Fitting a nanobody to an acidic helical surface

A surface rich in glutamates poses an awkward problem for a binder. Carboxylates are comfortable in water, so covering the hydrophobic side chains between them usually means supplying hydrogen bonds or positive charges in exchange for the water displaced. The site here was of that kind, a largely helical face of a bacterial protein known as large polyvalent protein-associated domain-containing protein.

The target sequence, possibly a single domain of that protein, was: MVLEELLKHDETFRYQLLSRMVEDCNYYLGYGNRNTRDLWANDEWEQIEIMQALYESFPPEKKPEWLTPDDILGYGERMLTPLGEI

The starting nanobody was: QVQLVESGGGLVQTGDSLRLSCAASGRLSIINAMGWFRQAPGKERELVAAIILSSGSTYYADFAKGRFTISRDNAKNMLYLRMSSLKPEDTAVYYCAAKYLTKYLEHPLVYLYWGQGTQVTVSS

All structures and outcomes here were predicted by a model rather than measured, and real binding may differ. Numbering runs sequentially along each chain and follows no antibody scheme.

In the starting complex, the binder's CDR3 made most of the contacts. Its Lys99, Tyr100 and Leu101 gathered around target Glu49, while the rest of the loop reached the target's N-terminus and neighboring helices. CDR1 lay against the target's C-terminal stretch. A script made each variant from the working design, meaning the best one up to that point.

His107Lys + Tyr113Ile, both in CDR3, came out far behind in the prediction. Lysine exchanged the histidine's hydrogen bond to target Glu4 for a salt bridge, and isoleucine stayed against target Leu73. Elsewhere, binder Ser29 lost its hold on target Glu85, and the Tyr100 backbone lost its hydrogen bond to target Glu49. Those losses may have outweighed the new charge pair, though neither replacement could be blamed alone.

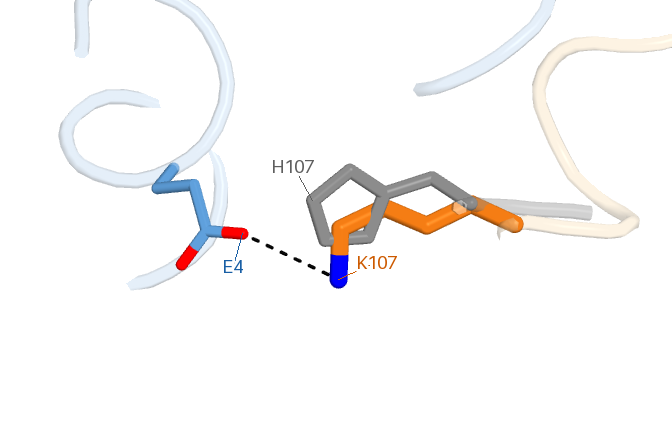
His107Lys beside target Glu4, with the old side chain in gray, the new one in orange and the target in blue. Each close-up shows one of several predicted models, with close polar atoms joined by dashes; the text counts only contacts that most of the models share.

Arg27Gln + Ser29Lys, in CDR1, left the prediction about level. Arg27 had formed a salt bridge with target Glu85 and hydrogen bonds to the backbone of target Glu77 and Leu80, whereas glutamine bonded to target Thr81. Lys29 took over the salt bridge to Glu85, where serine had offered a hydrogen bond. Moving the charge along the loop seemed an even trade, and the starting design stayed.

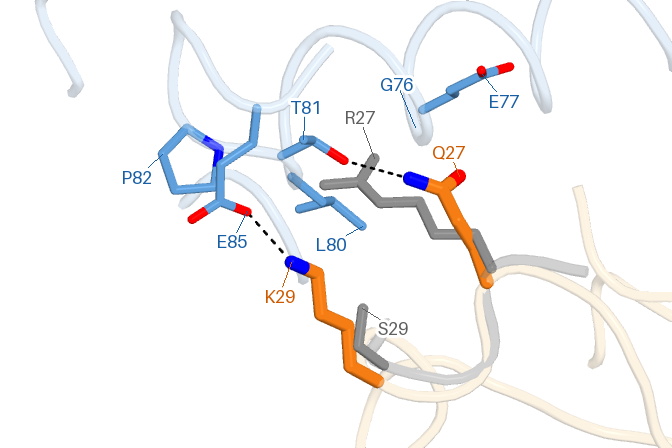
Arg27Gln + Ser29Lys with target Glu77, Leu80, Thr81 and Glu85.

Tyr104Leu, in CDR3, was strongly disfavored by the calculation. The tyrosine had rested on target Met1 and Leu3, and with leucine the nanobody could no longer be placed reliably. A broad ring may have mattered there, but there were no dependable new contacts to confirm it.

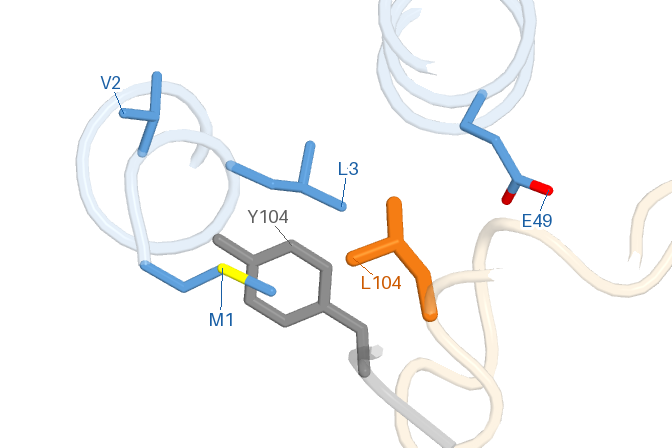
Tyr104Leu with target Met1, Val2, Leu3 and Glu49.

With Val110Lys, also in CDR3, the modelled interface deteriorated sharply. Valine had only grazed target Leu3, Glu49, Gln52 and Ala53, yet the lysine variant had no trustworthy binding geometry. Perhaps a long, charged side chain could not fit that partly hydrophobic space, even with a glutamate nearby.

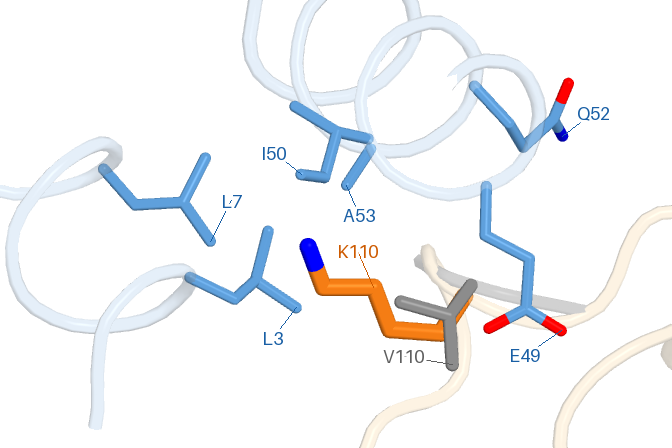
Val110Lys laid onto the earlier design's pose, among target Leu3, Glu49, Gln52 and Ala53.

Leu101Ser + Leu109Val, in CDR3, came out ahead in the prediction and became the working design. Leu101 had lain across target Trp45, Glu46 and Glu49. Serine kept the Trp45 contact and the backbone hydrogen bond to Glu49, and added a bond from its hydroxyl to the same glutamate. Val109 touched target Ala53 and Glu56, as leucine had. Nearby, binder Lys103 settled against target Glu46 and binder Val110 against Glu49, from which binder Leu112 withdrew. Giving the carboxylate a polar partner was a plausible source of the gain, although the two replacements were never separated.

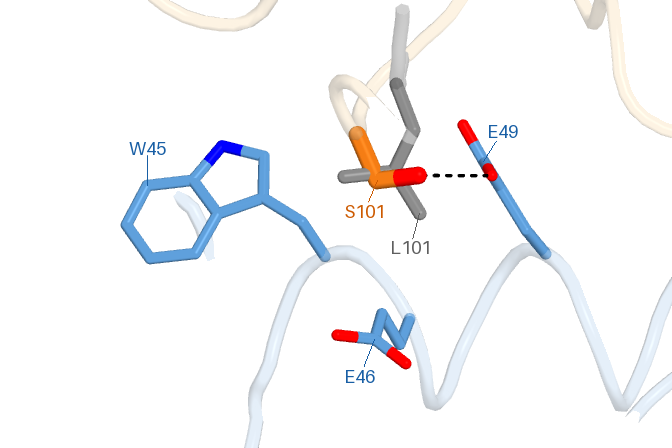
Leu101Ser with target Trp45, Glu46 and Glu49.

Ser101Phe + Val109Asn, at the same two positions, made the modelled interaction much weaker. No reliable arrangement of the complex emerged. Phenylalanine put a bulky ring where the hydroxyl had bonded to target Glu49, and asparagine put a polar amide where valine had met target Ala53 and Glu56. Either could have done the damage.

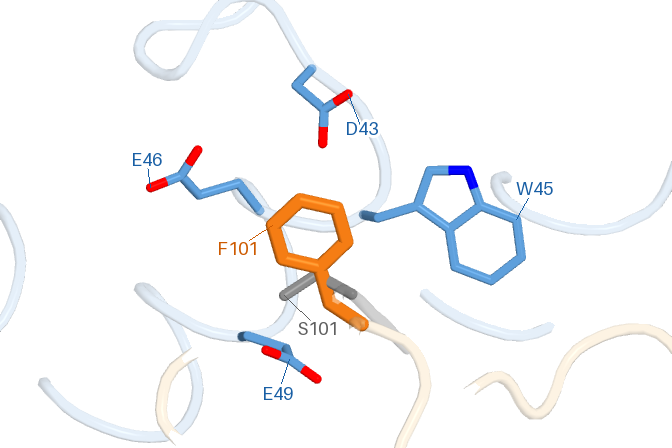
Ser101Phe with target Asp43, Trp45, Glu46 and Glu49.

Tyr104Trp was favored by the calculation and was carried forward. In the working design, the tyrosine had contacted target Leu3 and hydrogen-bonded to its backbone. Tryptophan gave up that bond but kept the contact, and extended to target Glu46, Glu49 and Ile50. The larger ring thus bridged the target's N-terminus and the helix at the center of the site. That broader coverage apparently also made up for a hydrogen bond lost between binder Gln1 and target Glu77.

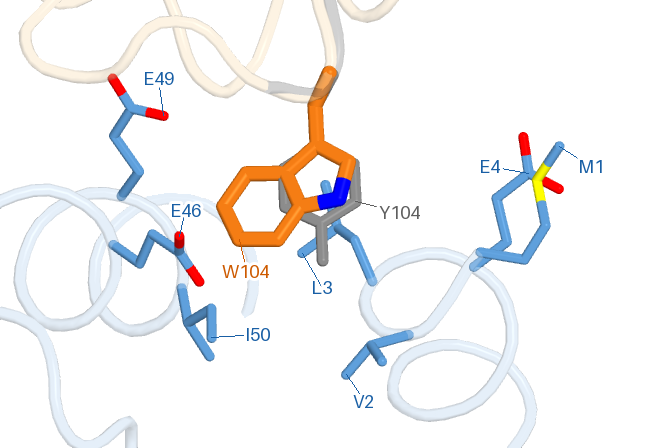
Tyr104Trp with target Leu3, Glu46, Glu49 and Ile50.

Ile30Phe + Leu112Arg, in CDR1 and CDR3 respectively, fell far behind in the prediction. Phenylalanine reached beyond the isoleucine's contact with target Leu80 to Thr81 and Pro82, while arginine kept the leucine's contact with target Leu73 but lost Gln52. In addition, binder Tyr100 came away from target Gly76, and binder Tyr113 from Leu73. The extra contact at the edge seemed not to repay a disturbed CDR3.

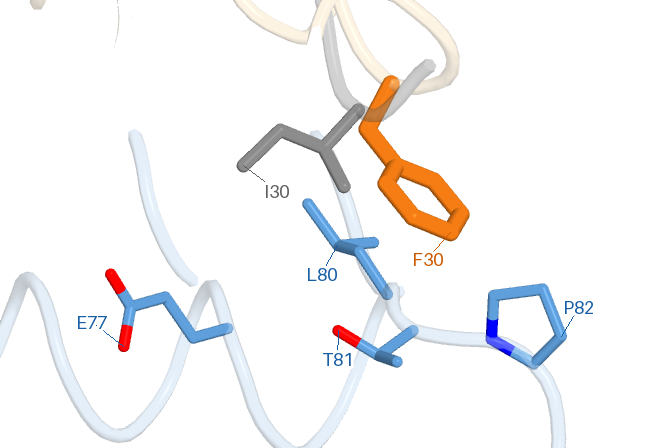
Ile30Phe with target Glu77, Leu80, Thr81 and Pro82.

Ser55Asp, in CDR2, made no appreciable difference to the calculation and was not kept. Neither side chain had a persistent contact with the target, which probably explained why an added negative charge was tolerated against so acidic a partner.

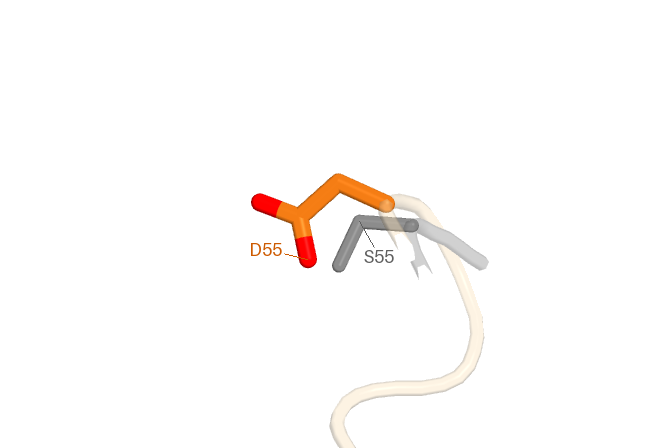
Ser55Asp, with no target residue near enough to be drawn.

Tyr100Gly + Tyr113Lys, in CDR3, caused a large deterioration of the modelled interface. Tyr100 had occupied a mostly hydrophobic patch formed by target Trp45, Ile48, Glu49, Gly76 and Leu80. Glycine retained only the backbone hydrogen bond to Glu49, and Lys113 scarcely reached target Leu73, on which the tyrosine had rested. Binder Ile30 picked up a contact with Trp45, evidently too little to make up for the missing rings.

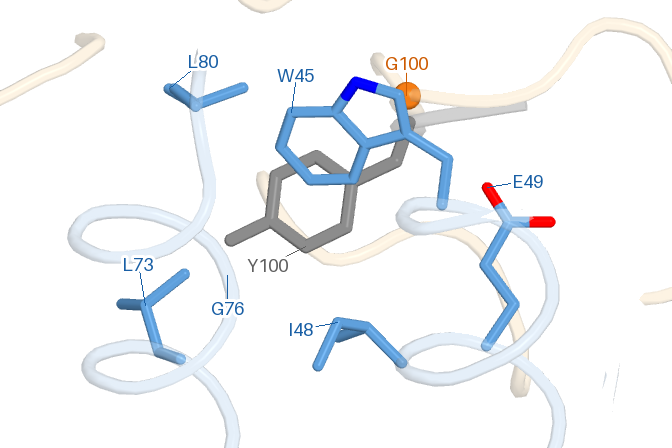
Tyr100Gly with target Trp45, Ile48, Glu49, Gly76 and Leu80.

Asn32Gln, in CDR1, finished roughly even with the working design in the prediction, so asparagine stayed. The longer amide lay against target Trp45, which asparagine had only brushed, but that contact alone brought no evident benefit.

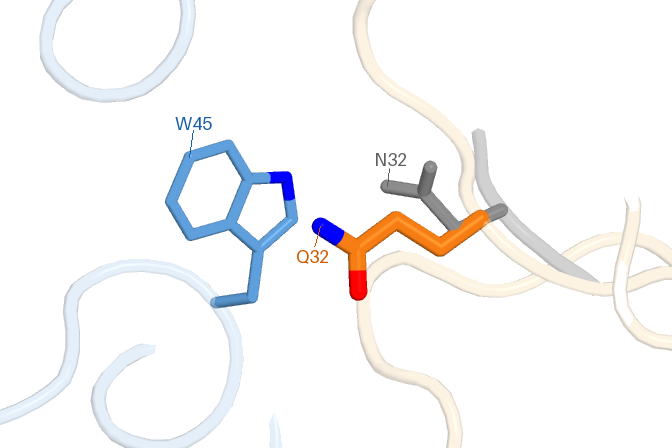
Asn32Gln beside target Trp45.

With Trp104Asp, the modelled interaction got weaker. Aspartate still touched target Leu3 but lost the tryptophan's reach to Glu46, Glu49 and Ile50, and it brought a negative charge into an acidic neighborhood. Together with the leucine result, this suggested a preference for a large aromatic side chain. The contacts did not explain why aspartate kept a defined pose when leucine, in an earlier background, had not.

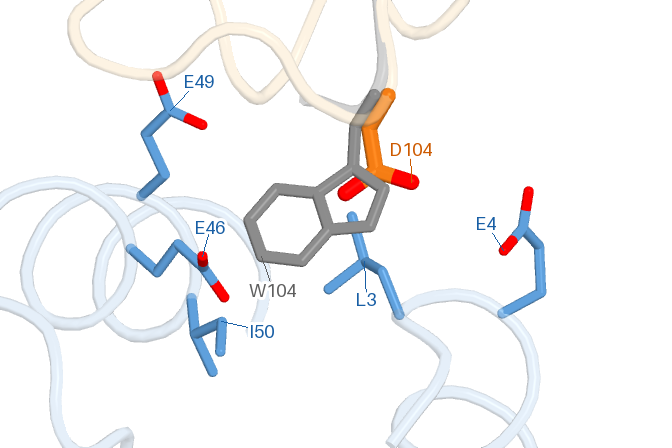
Trp104Asp with target Leu3, Glu4, Glu46, Glu49 and Ile50.

Tyr100Trp was heavily disfavored by the calculation. The indole kept the tyrosine's contacts with target Trp45, Ile48, Gly76 and Leu80, and the backbone bond to Glu49 survived. However, the ring no longer lay against Glu49 and instead met target Leu73, which lost its contact with binder Leu112. The larger ring may have sat differently and crowded its own loop, though these shifts looked modest for so large a penalty.

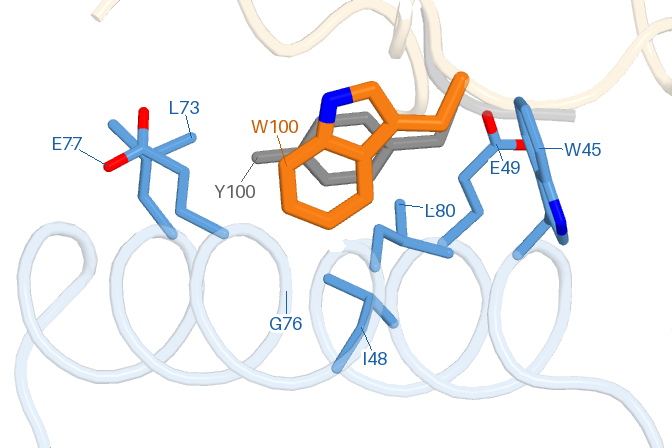
Tyr100Trp with target Trp45, Ile48, Glu49, Leu73 and Leu80.

Lys99Ala, in CDR3, left the modelled interaction far weaker. The lysine had formed a salt bridge with target Glu49, and without it the model found no convincing placement for the nanobody. Since this was the only replacement, it pointed to Lys99 as an anchor, probably because it balanced the charge of a glutamate that the loop covered.

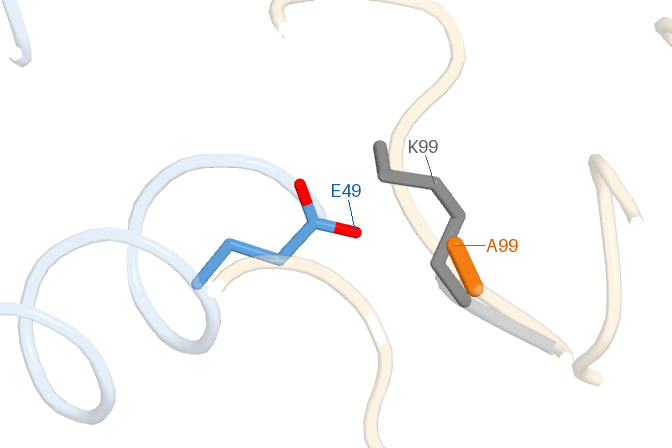
Lys99Ala laid onto the earlier design's pose, beside target Glu49.

Tyr100Arg came out behind in the prediction by a wide margin. Arginine preserved the backbone bond to target Glu49 and touched Trp45 and Leu80, but lost the ring's packing against Ile48, Glu49 and Gly76. Binder Ile30 also parted from Leu80. Despite the target's acidity, a positive charge seemed a poor substitute for filling this patch.

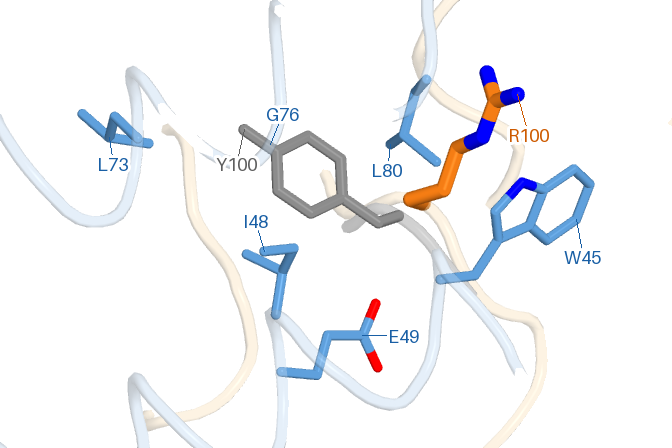
Tyr100Arg with target Trp45, Ile48, Glu49, Gly76 and Leu80.

Under Tyr100Phe + Ser101Val, the modelled interface deteriorated severely, and the pose became uncertain. Each replacement removed a hydroxyl. The serine's had bonded to target Glu49, whereas the tyrosine had bonded only through its backbone, which made position 101 a reasonable suspect. Phenylalanine was never tried alone at position 100, however, so the cause stayed unresolved.

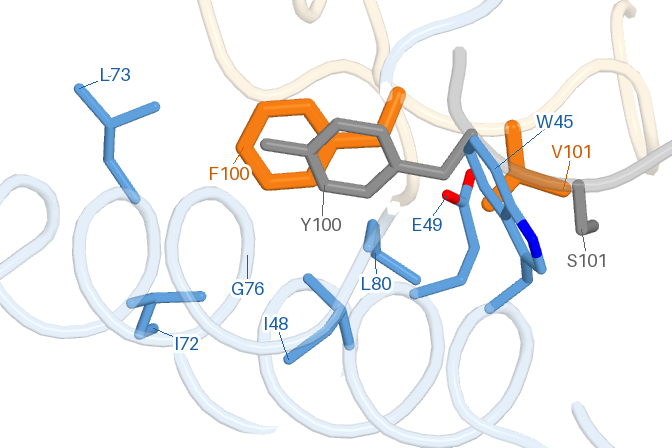
Tyr100Phe + Ser101Val with target Trp45, Ile48, Glu49 and Leu80.

The calculation strongly disfavored Tyr100Lys. Of the tyrosine's target partners, lysine kept only Trp45 and Leu80, and even the backbone hydrogen bond to Glu49 disappeared. Binder Lys99 gained packing against Glu49, but binder Leu112 left target Leu73. As with arginine, a flexible cation apparently could not reproduce the fit of the ring.

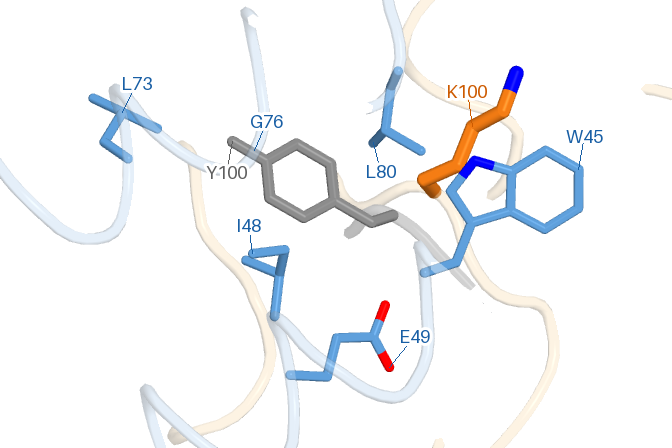
Tyr100Lys with target Trp45, Ile48, Glu49, Leu73 and Leu80.

With Asn32Arg, in CDR1, the modelled interface improved, and this variant became the working design. Arginine lay against target Trp45, which asparagine had hardly reached. Because glutamine had made that contact without a gain, reach alone was an unlikely explanation. A cation–π interaction with the indole, or general attraction to the acidic target, could have supplied the difference.

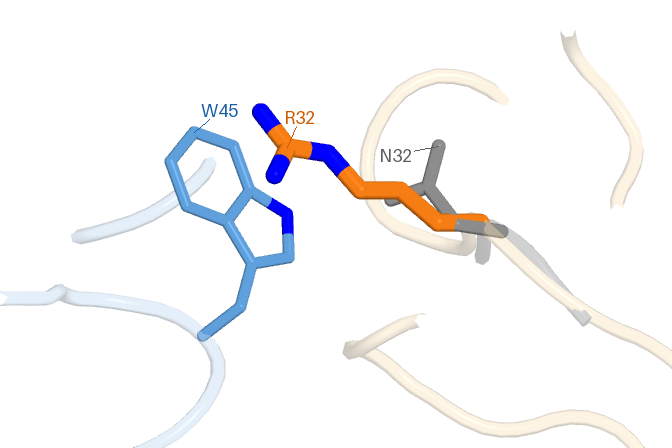
Asn32Arg beside target Trp45.

Arg32Lys + Ser101Asn came out behind in the prediction and was dropped. Lysine maintained the contact with target Trp45. Asn101 touched Trp45 and Glu49 and kept the backbone bond, but lacked the serine's side-chain hydrogen bond to Glu49 and the contact that serine by then made with target Glu46. The missing bond may have mattered, although the loss of the flat guanidinium at position 32 could also have contributed.

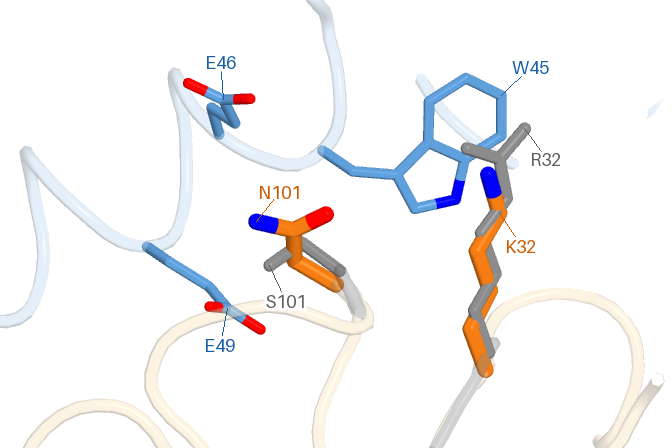
Arg32Lys + Ser101Asn with target Trp45, Glu46 and Glu49.

The best design overall carried Asn32Arg + Leu101Ser + Tyr104Trp + Leu109Val. It came out far ahead of the starting nanobody in the prediction, and its interface was modelled with confidence.

Its sequence was: QVQLVESGGGLVQTGDSLRLSCAASGRLSIIRAMGWFRQAPGKERELVAAIILSSGSTYYADFAKGRFTISRDNAKNMLYLRMSSLKPEDTAVYYCAAKYSTKWLEHPVVYLYWGQGTQVTVSS

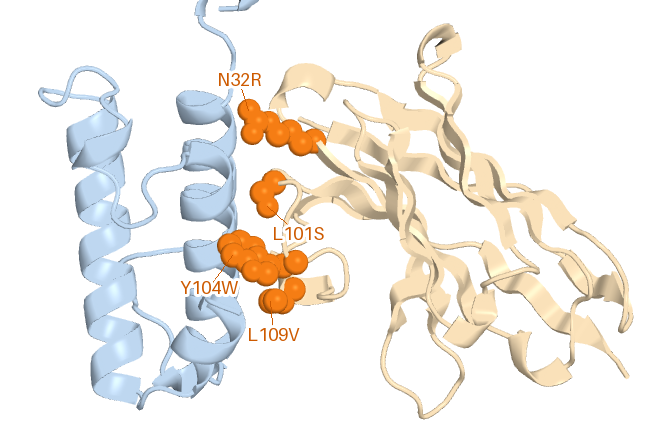
The whole final complex, with the target in pale blue, the binder in pale orange and the side chains that differ from the start as orange spheres.

Taken together, the predictions favored a binder organized around target Glu49, with a salt bridge from Lys99 and backbone hydrogen bonds from positions 100 and 101. A small hydroxyl side chain appeared to suit position 101, and a small hydrophobic one position 109, though Ser101 and Val109 earned their place only as a pair. Beside this polar center, the calculation preferred aromatic rings matched to their patches: tyrosine at 100 against target Trp45, Ile48, Gly76 and Leu80, and tryptophan at 104 spanning target Leu3 and Ile50. Arginine at 32 was favored against target Trp45, while binder Leu112 and Tyr113 provided hydrophobic cover for target Leu73.

The changes to avoid, on these predictions, were removing the charge at 99, enlarging the ring at 100 or exchanging it for a cation, and giving up the aromatic ring at 104. Every variant that replaced Ser101 with something larger also fell behind, always in company with another replacement. Positive charge was no general remedy for this acidic surface: it could be moved between positions 27 and 29 and was favored as arginine at 32, but every variant that put it in place of a hydrophobic or aromatic CDR3 residue was strongly disfavored.